# An antibody Fv against mouse S100-A8

The starting design was an antibody Fv that sat across a largely helical face of mouse protein S100-A8. The structures and outcomes described here were all predicted by computer, and none was measured.

Target sequence: PSELEKALSNLIDVYHNYSNIQGNHHALYKNDFKKMVTTECPQFVQNINIENLFRELDINSDNAINFEEFLAMVIKVGVASHKDSHKE

Starting design: VH: QITLKESGPTLVKPTQTLTLTCSFSGFSLSTRGSRAGWIRQPPGKALEWLALINGRDGKRHTTSLKTRLTISKDTSKNQVVLTMTNMDPVDTATYYCARYSGDSPDGPDFIDIWGQGTTVTVSS VL: ELVLTQPPSVSAAPGQKVTISCSGSSSNIGIFDVSWYQQLPGTAPKLLIYDSSKRPSGIPDRFSGSKSGTSATLGITGLQTGDEADYYCGTYDASLREDVFGGGTELTVL

This is the structural model for those sequences.
Amino acid sequence: PSELEKALSNLIDVYHNYSNIQGNHHALYKNDFKKMVTTECPQFVQNINIENLFRELDINSDNAINFEEFLAMVIKVGVASHKDSHKE
Amino acid sequence: QITLKESGPTLVKPTQTLTLTCSFSGFSLSTRGSRAGWIRQPPGKALEWLALINGRDGKRHTTSLKTRLTISKDTSKNQVVLTMTNMDPVDTATYYCARYSGDSPDGPDFIDIWGQGTTVTVSS
Amino acid sequence: ELVLTQPPSVSAAPGQKVTISCSGSSSNIGIFDVSWYQQLPGTAPKLLIYDSSKRPSGIPDRFSGSKSGTSATLGITGLQTGDEADYYCGTYDASLREDVFGGGTELTVL
Repeated sequence: PSELEKALSNLIDVYHNYSNIQGNHHALYKNDFKKMVTTECPQFVQNINIENLFRELDINSDNAINFEEFLAMVIKVGVASHKDSHKE
Repeated sequence: QITLKESGPTLVKPTQTLTLTCSFSGFSLSTRGSRAGWIRQPPGKALEWLALINGRDGKRHTTSLKTRLTISKDTSKNQVVLTMTNMDPVDTATYYCARYSGDSPDGPDFIDIWGQGTTVTVSS
Repeated sequence: ELVLTQPPSVSAAPGQKVTISCSGSSSNIGIFDVSWYQQLPGTAPKLLIYDSSKRPSGIPDRFSGSKSGTSATLGITGLQTGDEADYYCGTYDASLREDVFGGGTELTVL
């Protein structure tokens, strides 16, 4: 697989590794989300309120983060990391 | 009403592979809150967390034993299986199966049901 | 070297109060809730406290839990001889990527 396909597979694996089952779908509950971001994005979370981020990402207000909402977090982290990579 | 029962050999020889099975009754592993784990307790000593398995493929293992442990889930049999390779006398312990709660609105975060435990002795 | 530190033993007379501490760090108790488990002699552990301070159904209100900073405390009032047991705290540690237990505290009712 390509490098991009490997990266996407890794993102999917991270989401599944912390999420739980809700019917036929995966759901990342608040406690799962805290574990995931603290473990996988330790530098990112040092400057944020995790509870507030969870509420911002939970667009449909079902007290859980679906995969699309998880990707929204990945976008926030990615944009911040990209800006850092351009520092001199 | 919900019970967990460990089964497997009670005596193994050093270097052998231990396979323990946890059977769930009164609860389906295919439903919400299906996170399960294994904990052991050497005689007269403290609880030691070993591994857990989340709904699909999520697994975590204690770092000190990661290369020796495998945890899997068989939802068709309603079972969770722990395999531990290269057994040594220091691995003599009571092994507990555990369920993490599925009732919390914030997600499963603590063990709400323990099995009765099965004692495994490793001796030459 | 335990991630969560508990006193090895505590004791008190029947009817009295005891507290059991669980000391952790910013990578565990500082972020995550604590659970407490009671292990009566010769039996499997049983959930006593979850989400740091909540009691499951069937646990009397003389058992209480709290956390502050990086430490958690289990309180037991109205001690009974049936409370003699080992008590363990547990939580998640983000640095280790593991669930962790304290070393256990043996409660003796004298």

Residues are numbered sequentially along each chain, not by an antibody scheme.

At the centre, heavy-chain Arg35, Asp106 and Asp109 formed salt bridges with target Asp32, Lys30 and Lys35, respectively, while heavy-chain Arg32 lay against target Tyr29. Light-chain Phe32, Tyr92, Ala94 and Arg97 covered the target helix from Lys34 to Glu40. Each trial modified the baseline, the best design up to that point.

## The heavy-chain loops and the charged centre

Trial 1 changed heavy-chain arginine 35 to serine and alanine 36 to valine. The pair scored above the start and became the baseline. In CDR-H1, Arg35 had paired with target Asp32 but also sat near the like charge of target Lys35; serine removed both attraction and repulsion. Position 36 made no lasting target contact with either side chain. Elsewhere, heavy-chain Arg56 settled against target Asn20 and Ile21, and heavy-chain Arg32 left target Tyr29.

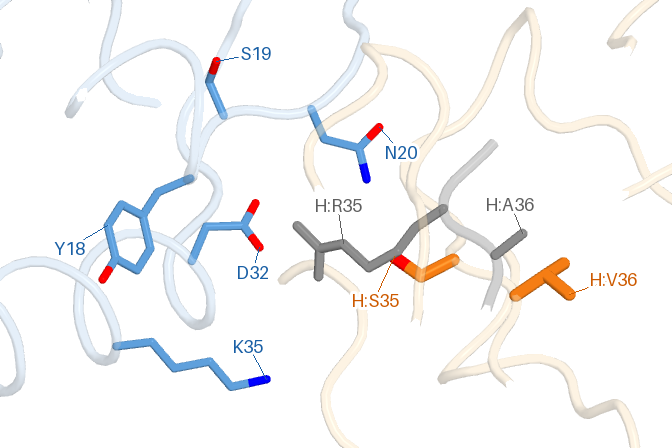
Heavy-chain arginine 35 to serine and alanine 36 to valine, with old side chains gray, new ones orange, and target residues including Asn20, Asp32 and Lys35 blue. Only one of the repeated predictions is pictured each time, with dashes for its possible hydrogen bonds; the discussion ignores those that don't recur across predictions.

In trial 2, heavy-chain arginine 56 to methionine and light-chain phenylalanine 32 to valine gave a design expected to be a weaker binder. Methionine still rested on target Asn20, Ile21 and His26 but could not replace arginine's hydrogen bonds to the backbone of target Asn24 and His25. Valine lost the ring's contacts with target Lys34, Lys35 and Thr38. Either loss could explain the decline.

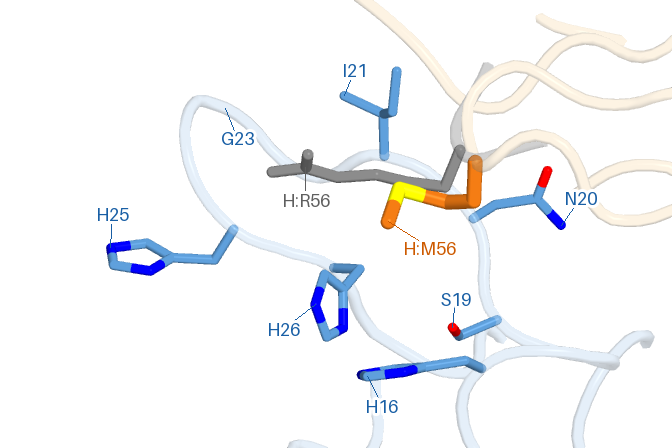
Heavy-chain arginine 56 to methionine, beside target Asn20, Ile21 and His26.

Trial 3, heavy-chain proline 108 to aspartate, scored far below the baseline. This CDR-H3 proline had only grazed target Asn20, Asn31, Asp32 and Lys35, yet the variant could not be placed reliably. Proline's rigid ring may have shaped the loop, or a negative charge near target Asp32 may have been unfavorable.

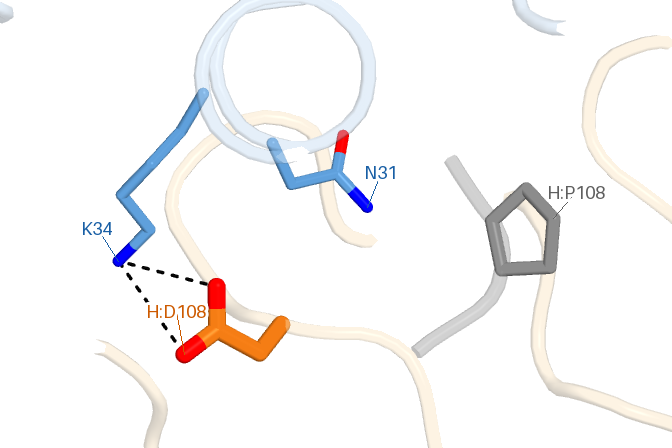
Heavy-chain proline 108 to aspartate near target Asn31 and Lys34, with the old binder overlaid on the new pose.

Trial 4 combined heavy-chain arginine 32 to proline with aspartate 109 to glutamate, and scored below the baseline. Proline leaned on target Ile21, which arginine had only brushed. The longer glutamate hydrogen-bonded to target Asn31 but lost the salt bridge to target Lys35, so keeping the charge did not keep the pairing. Heavy-chain Asp106 also lost some contact with target Lys30.

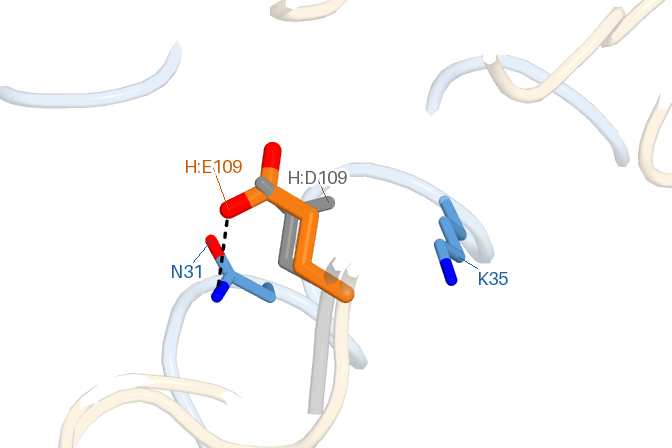
Heavy-chain aspartate 109 to glutamate, with target Asn31 and Lys35.

With heavy-chain glycine 55 to histidine and arginine 56 to glutamine, trial 5 was expected to give a much weaker binder. In CDR-H2, the Gly55 backbone had hydrogen-bonded to target Asn20, and Arg56 had covered target Asn20, Ile21 and His26. No dependable arrangement emerged for the variant. Glycine permits tight turns that histidine may have disrupted, although the two substitutions were not separated.

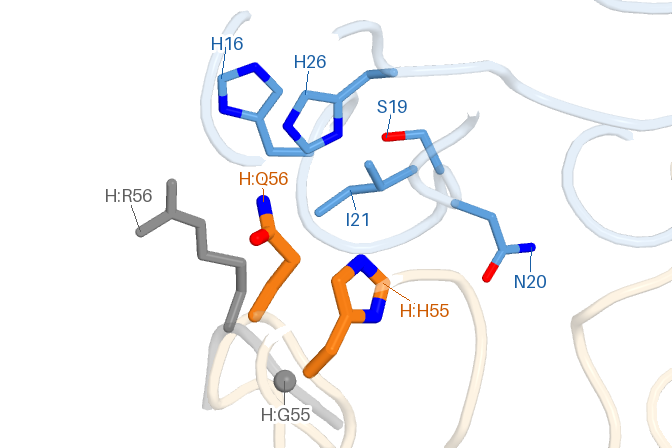
Heavy-chain glycine 55 to histidine and arginine 56 to glutamine near target Asn20, Ile21 and His26, with the old binder overlaid on the new pose.

Trial 6 returned heavy-chain serine 35 to arginine, scored slightly above the baseline, and was kept. Serine had scarcely reached target Asn20, whereas arginine restored the salt bridge to target Asp32, apparently outweighing the nearby charge of target Lys35. The design now differed from the start only at heavy-chain Val36, which isolated that substitution as beneficial. Lacking a steady target contact, it presumably acted by positioning the loops.

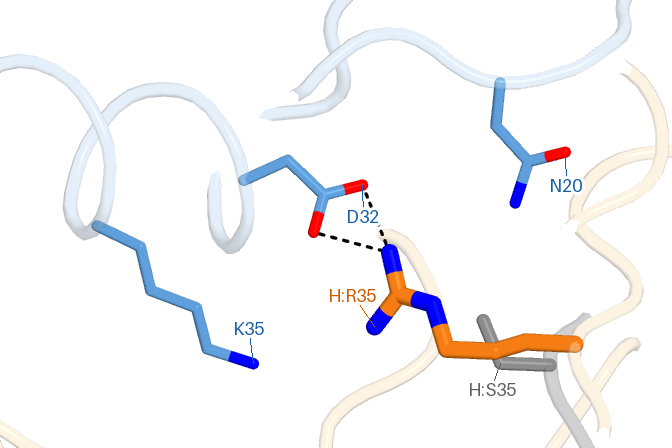
Heavy-chain serine 35 to arginine, with target Asn20, Asp32 and Lys35.

## CDR-H2 on the strand and CDR-L3 on the helix

Trial 7 changed heavy-chain arginine 56 to serine and light-chain alanine 94 to asparagine. The result was expected to be a stronger binder, and both were carried forward. Serine kept the contacts with target Asn20, Ile21 and His26, and hydrogen-bonded to the target backbone at Ser19 instead of Gly23 through His25. Asparagine lay against target Thr38 and Thr39 as alanine had, adding a hydrogen bond to the Thr38 backbone. Either could have supplied the gain.

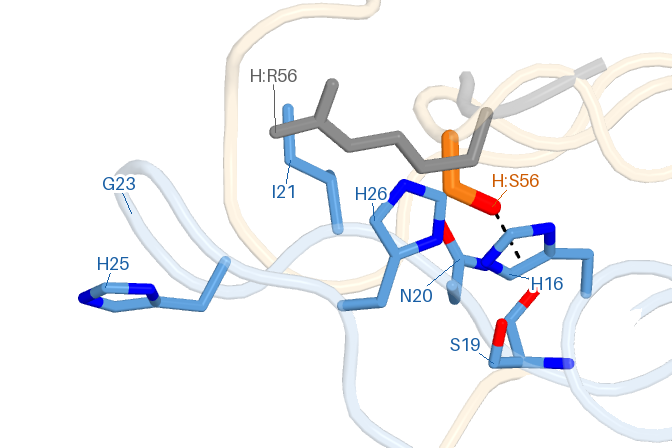
Heavy-chain arginine 56 to serine, beside target Ser19, Asn20, Ile21 and His26.

Heavy-chain arginine 35 to methionine and serine 56 to lysine, in trial 8, scored far below the new baseline. The variant's position on the target was too uncertain to interpret. Chemically, methionine could not form the salt bridge to target Asp32, and a long lysine seemed unlikely to reproduce serine's close hydrogen bond to target Ser19.

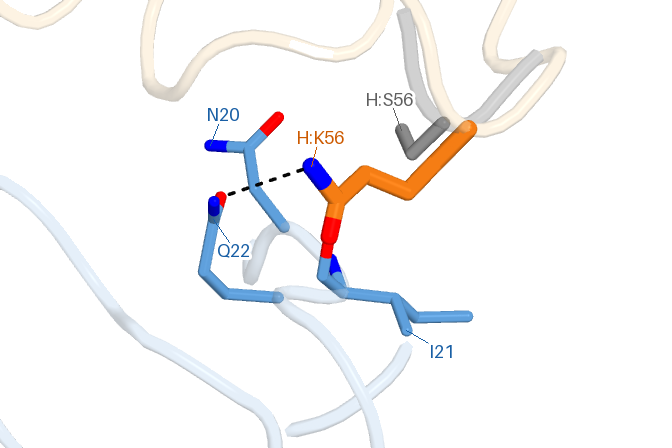
Heavy-chain serine 56 to lysine near target Asn20, Ile21 and Gln22, with the old binder overlaid on the new pose.

Trial 9 paired heavy-chain serine 56 to tyrosine with light-chain asparagine 94 to glycine, and a much weaker binder was expected. Tyrosine hydrogen-bonded to target His26 but gave up target Ser19 and Asn20, while glycine left target Thr38 and Thr39 almost untouched. Heavy-chain Gly33 also lost its backbone hydrogen bonds to target Asn20 and Ile21, perhaps because the bulky ring shifted the neighbouring loop.

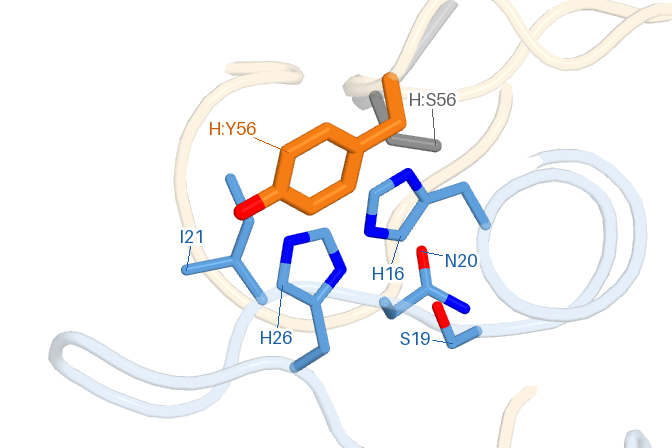
Heavy-chain serine 56 to tyrosine near target Ser19, Ile21 and His26, with the old binder overlaid on the new pose.

In trial 10, light-chain asparagine 94 to threonine scored slightly above the baseline and replaced it. Threonine stayed against target Thr38 and Thr39 but dropped the hydrogen bond to the Thr38 backbone, so that bond was dispensable. The contacts did not explain the small gain.

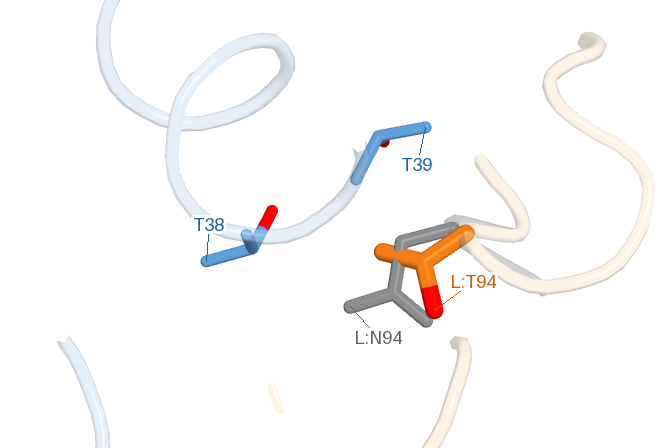
Light-chain asparagine 94 to threonine, against target Thr38 and Thr39.

## CDR-H1 and the contacts along the helix

Trial 11, heavy-chain threonine 31 to histidine, scored about level with the baseline and was not adopted. Both side chains merely skimmed target Ile21, suggesting a tolerant position at the rim. Heavy-chain Gly55 lost its hydrogen bond to target Asn20 without evident cost.

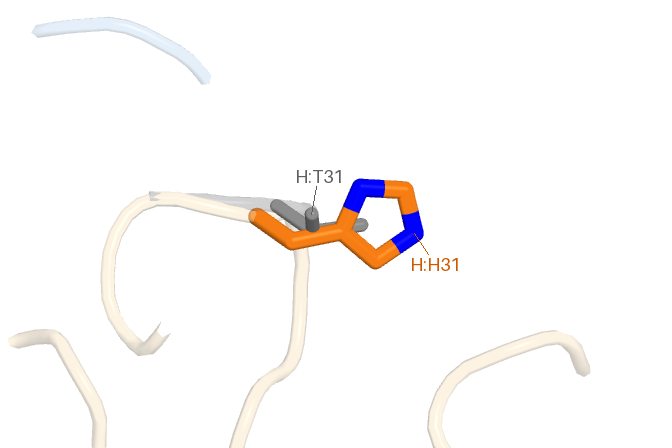
Heavy-chain threonine 31 to histidine, with no target residue near enough to be drawn.

Trial 12 changed heavy-chain serine 56 to arginine and light-chain phenylalanine 32 to aspartate, and scored far below the baseline. No trustworthy placement was found. Serine had bonded to target Ser19, and phenylalanine had rested on target Lys34 and Lys35. Because earlier baselines had accommodated Arg56, aspartate was the likelier cause. Lysines have long hydrocarbon stems, which may have suited a ring better than a short acid here.

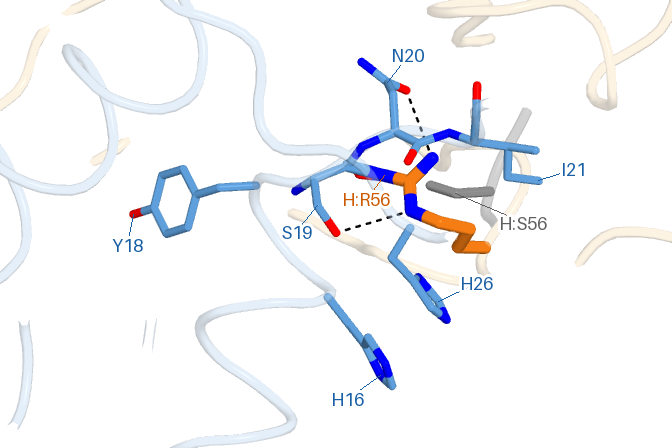
Heavy-chain serine 56 to arginine, beside target Ser19, Asn20, Ile21 and His26.

Heavy-chain arginine 32 to glutamate and light-chain tyrosine 92 to phenylalanine made up trial 13, whose design was expected to be a far weaker binder. Glutamate lost arginine's packing and hydrogen bond with target Tyr29. Phenylalanine remained on target Lys35 but lacked the hydroxyl that had bonded to target Thr39. The backbones of heavy-chain Gly33 and Ser34 also released target Asn20.

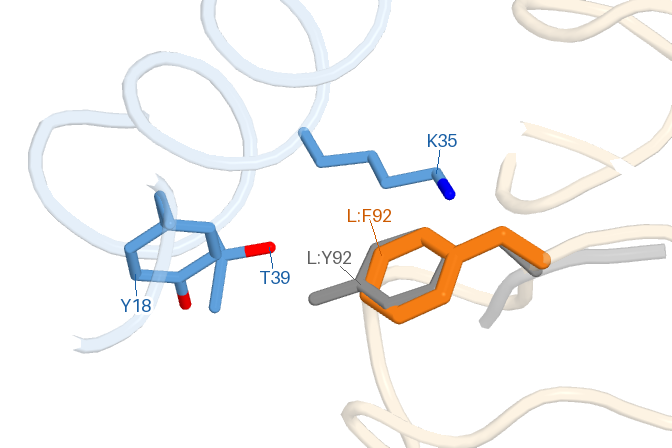
Light-chain tyrosine 92 to phenylalanine, with target Tyr18, Lys35 and Thr39.

Trial 14 brought together heavy-chain aspartate 109 to glutamate and light-chain threonine 94 to alanine. It scored about the same, and the baseline stood. Glutamate again traded the salt bridge with target Lys35 for a hydrogen bond to target Asn31, while alanine kept contact with target Thr38 and Thr39. This hinted that heavy-chain Pro32 had been the costlier part of trial 4, though the backgrounds differed.

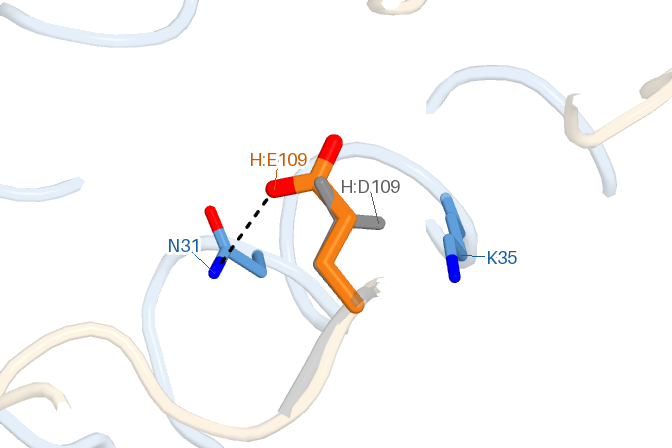
Heavy-chain aspartate 109 to glutamate, beside target Asn31 and Lys35.

In trial 15, heavy-chain serine 34 to valine scored below the baseline. Its backbone hydrogen bond to target Asn20 survived, but heavy-chain Arg60 lost a salt bridge to target Asp32, and CDR-H3 lost backbone hydrogen bonds to target Lys30 and Asn63. The branched side chain may have nudged the adjacent loops.

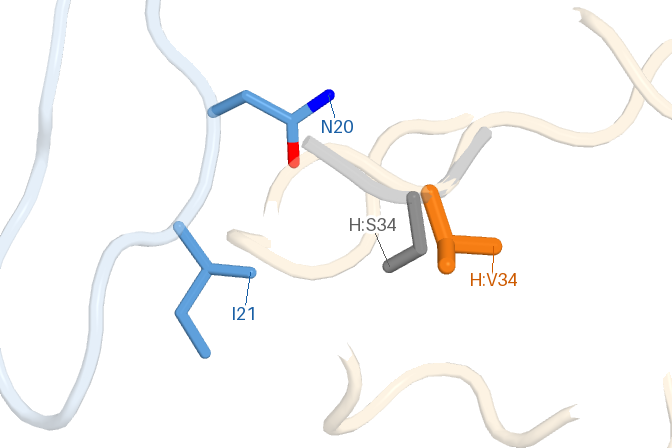
Heavy-chain serine 34 to valine, near target Asn20 and Ile21.

Trial 16 changed heavy-chain arginine 32 to glutamate alone, and a weaker binder was expected. Contact with target Tyr29 disappeared, leaving glutamate only glancing contacts with target Asn20, Ile21 and Gln22. The decline was smaller than in trial 13, implying that removing the light-chain Tyr92 hydroxyl had added to the loss there.

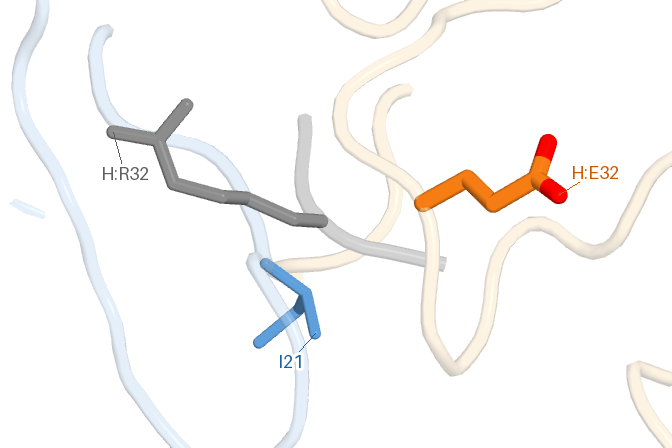
Heavy-chain arginine 32 to glutamate near target Ile21, with the old binder overlaid on the new pose.

## The whole interface

The best design came from trial 10. It carried heavy-chain alanine 36 to valine, heavy-chain arginine 56 to serine and light-chain alanine 94 to threonine. It scored far above the start, and its interface was predicted with confidence.

Final design: VH: QITLKESGPTLVKPTQTLTLTCSFSGFSLSTRGSRVGWIRQPPGKALEWLALINGSDGKRHTTSLKTRLTISKDTSKNQVVLTMTNMDPVDTATYYCARYSGDSPDGPDFIDIWGQGTTVTVSS VL: ELVLTQPPSVSAAPGQKVTISCSGSSSNIGIFDVSWYQQLPGTAPKLLIYDSSKRPSGIPDRFSGSKSGTSATLGITGLQTGDEADYYCGTYDTSLREDVFGGGTELTVL

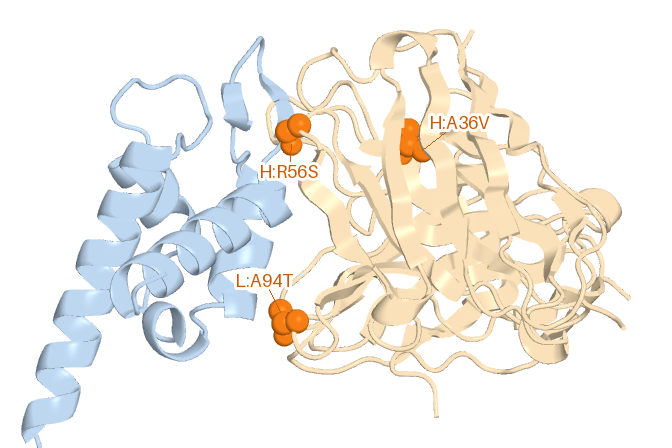
The final complex, with the target pale blue, the binder pale orange and side chains that differ from the start as orange spheres.

At the target's charged centre, the predictions favored complementary partners: heavy-chain Arg35 and Arg60 for target Asp32, and heavy-chain Asp106 and Asp109 for target Lys30 and Lys35, although Arg60 and Asp106 were never varied. They also favored heavy-chain Arg32 against target Tyr29, with heavy-chain Val36 and Pro108 as probable loop supports.

Around target Ser19 to Ile21, they favored small residues and backbone hydrogen bonding, supplied by heavy-chain Gly33, Ser34, Gly55 and Ser56; of these, only Ser34 was tested alone. Along the helix, they favored an aromatic ring at light-chain 32, tyrosine at light-chain 92 and a compact side chain such as threonine at light-chain 94.

The substitutions to avoid, on these predictions, were acids at heavy-chain 32 or 108 and valine at heavy-chain 34. Paired trials also argued, less directly, against bulk at heavy-chain 55 and 56, and against losing the ring of light-chain Phe32 or the hydroxyl of light-chain Tyr92.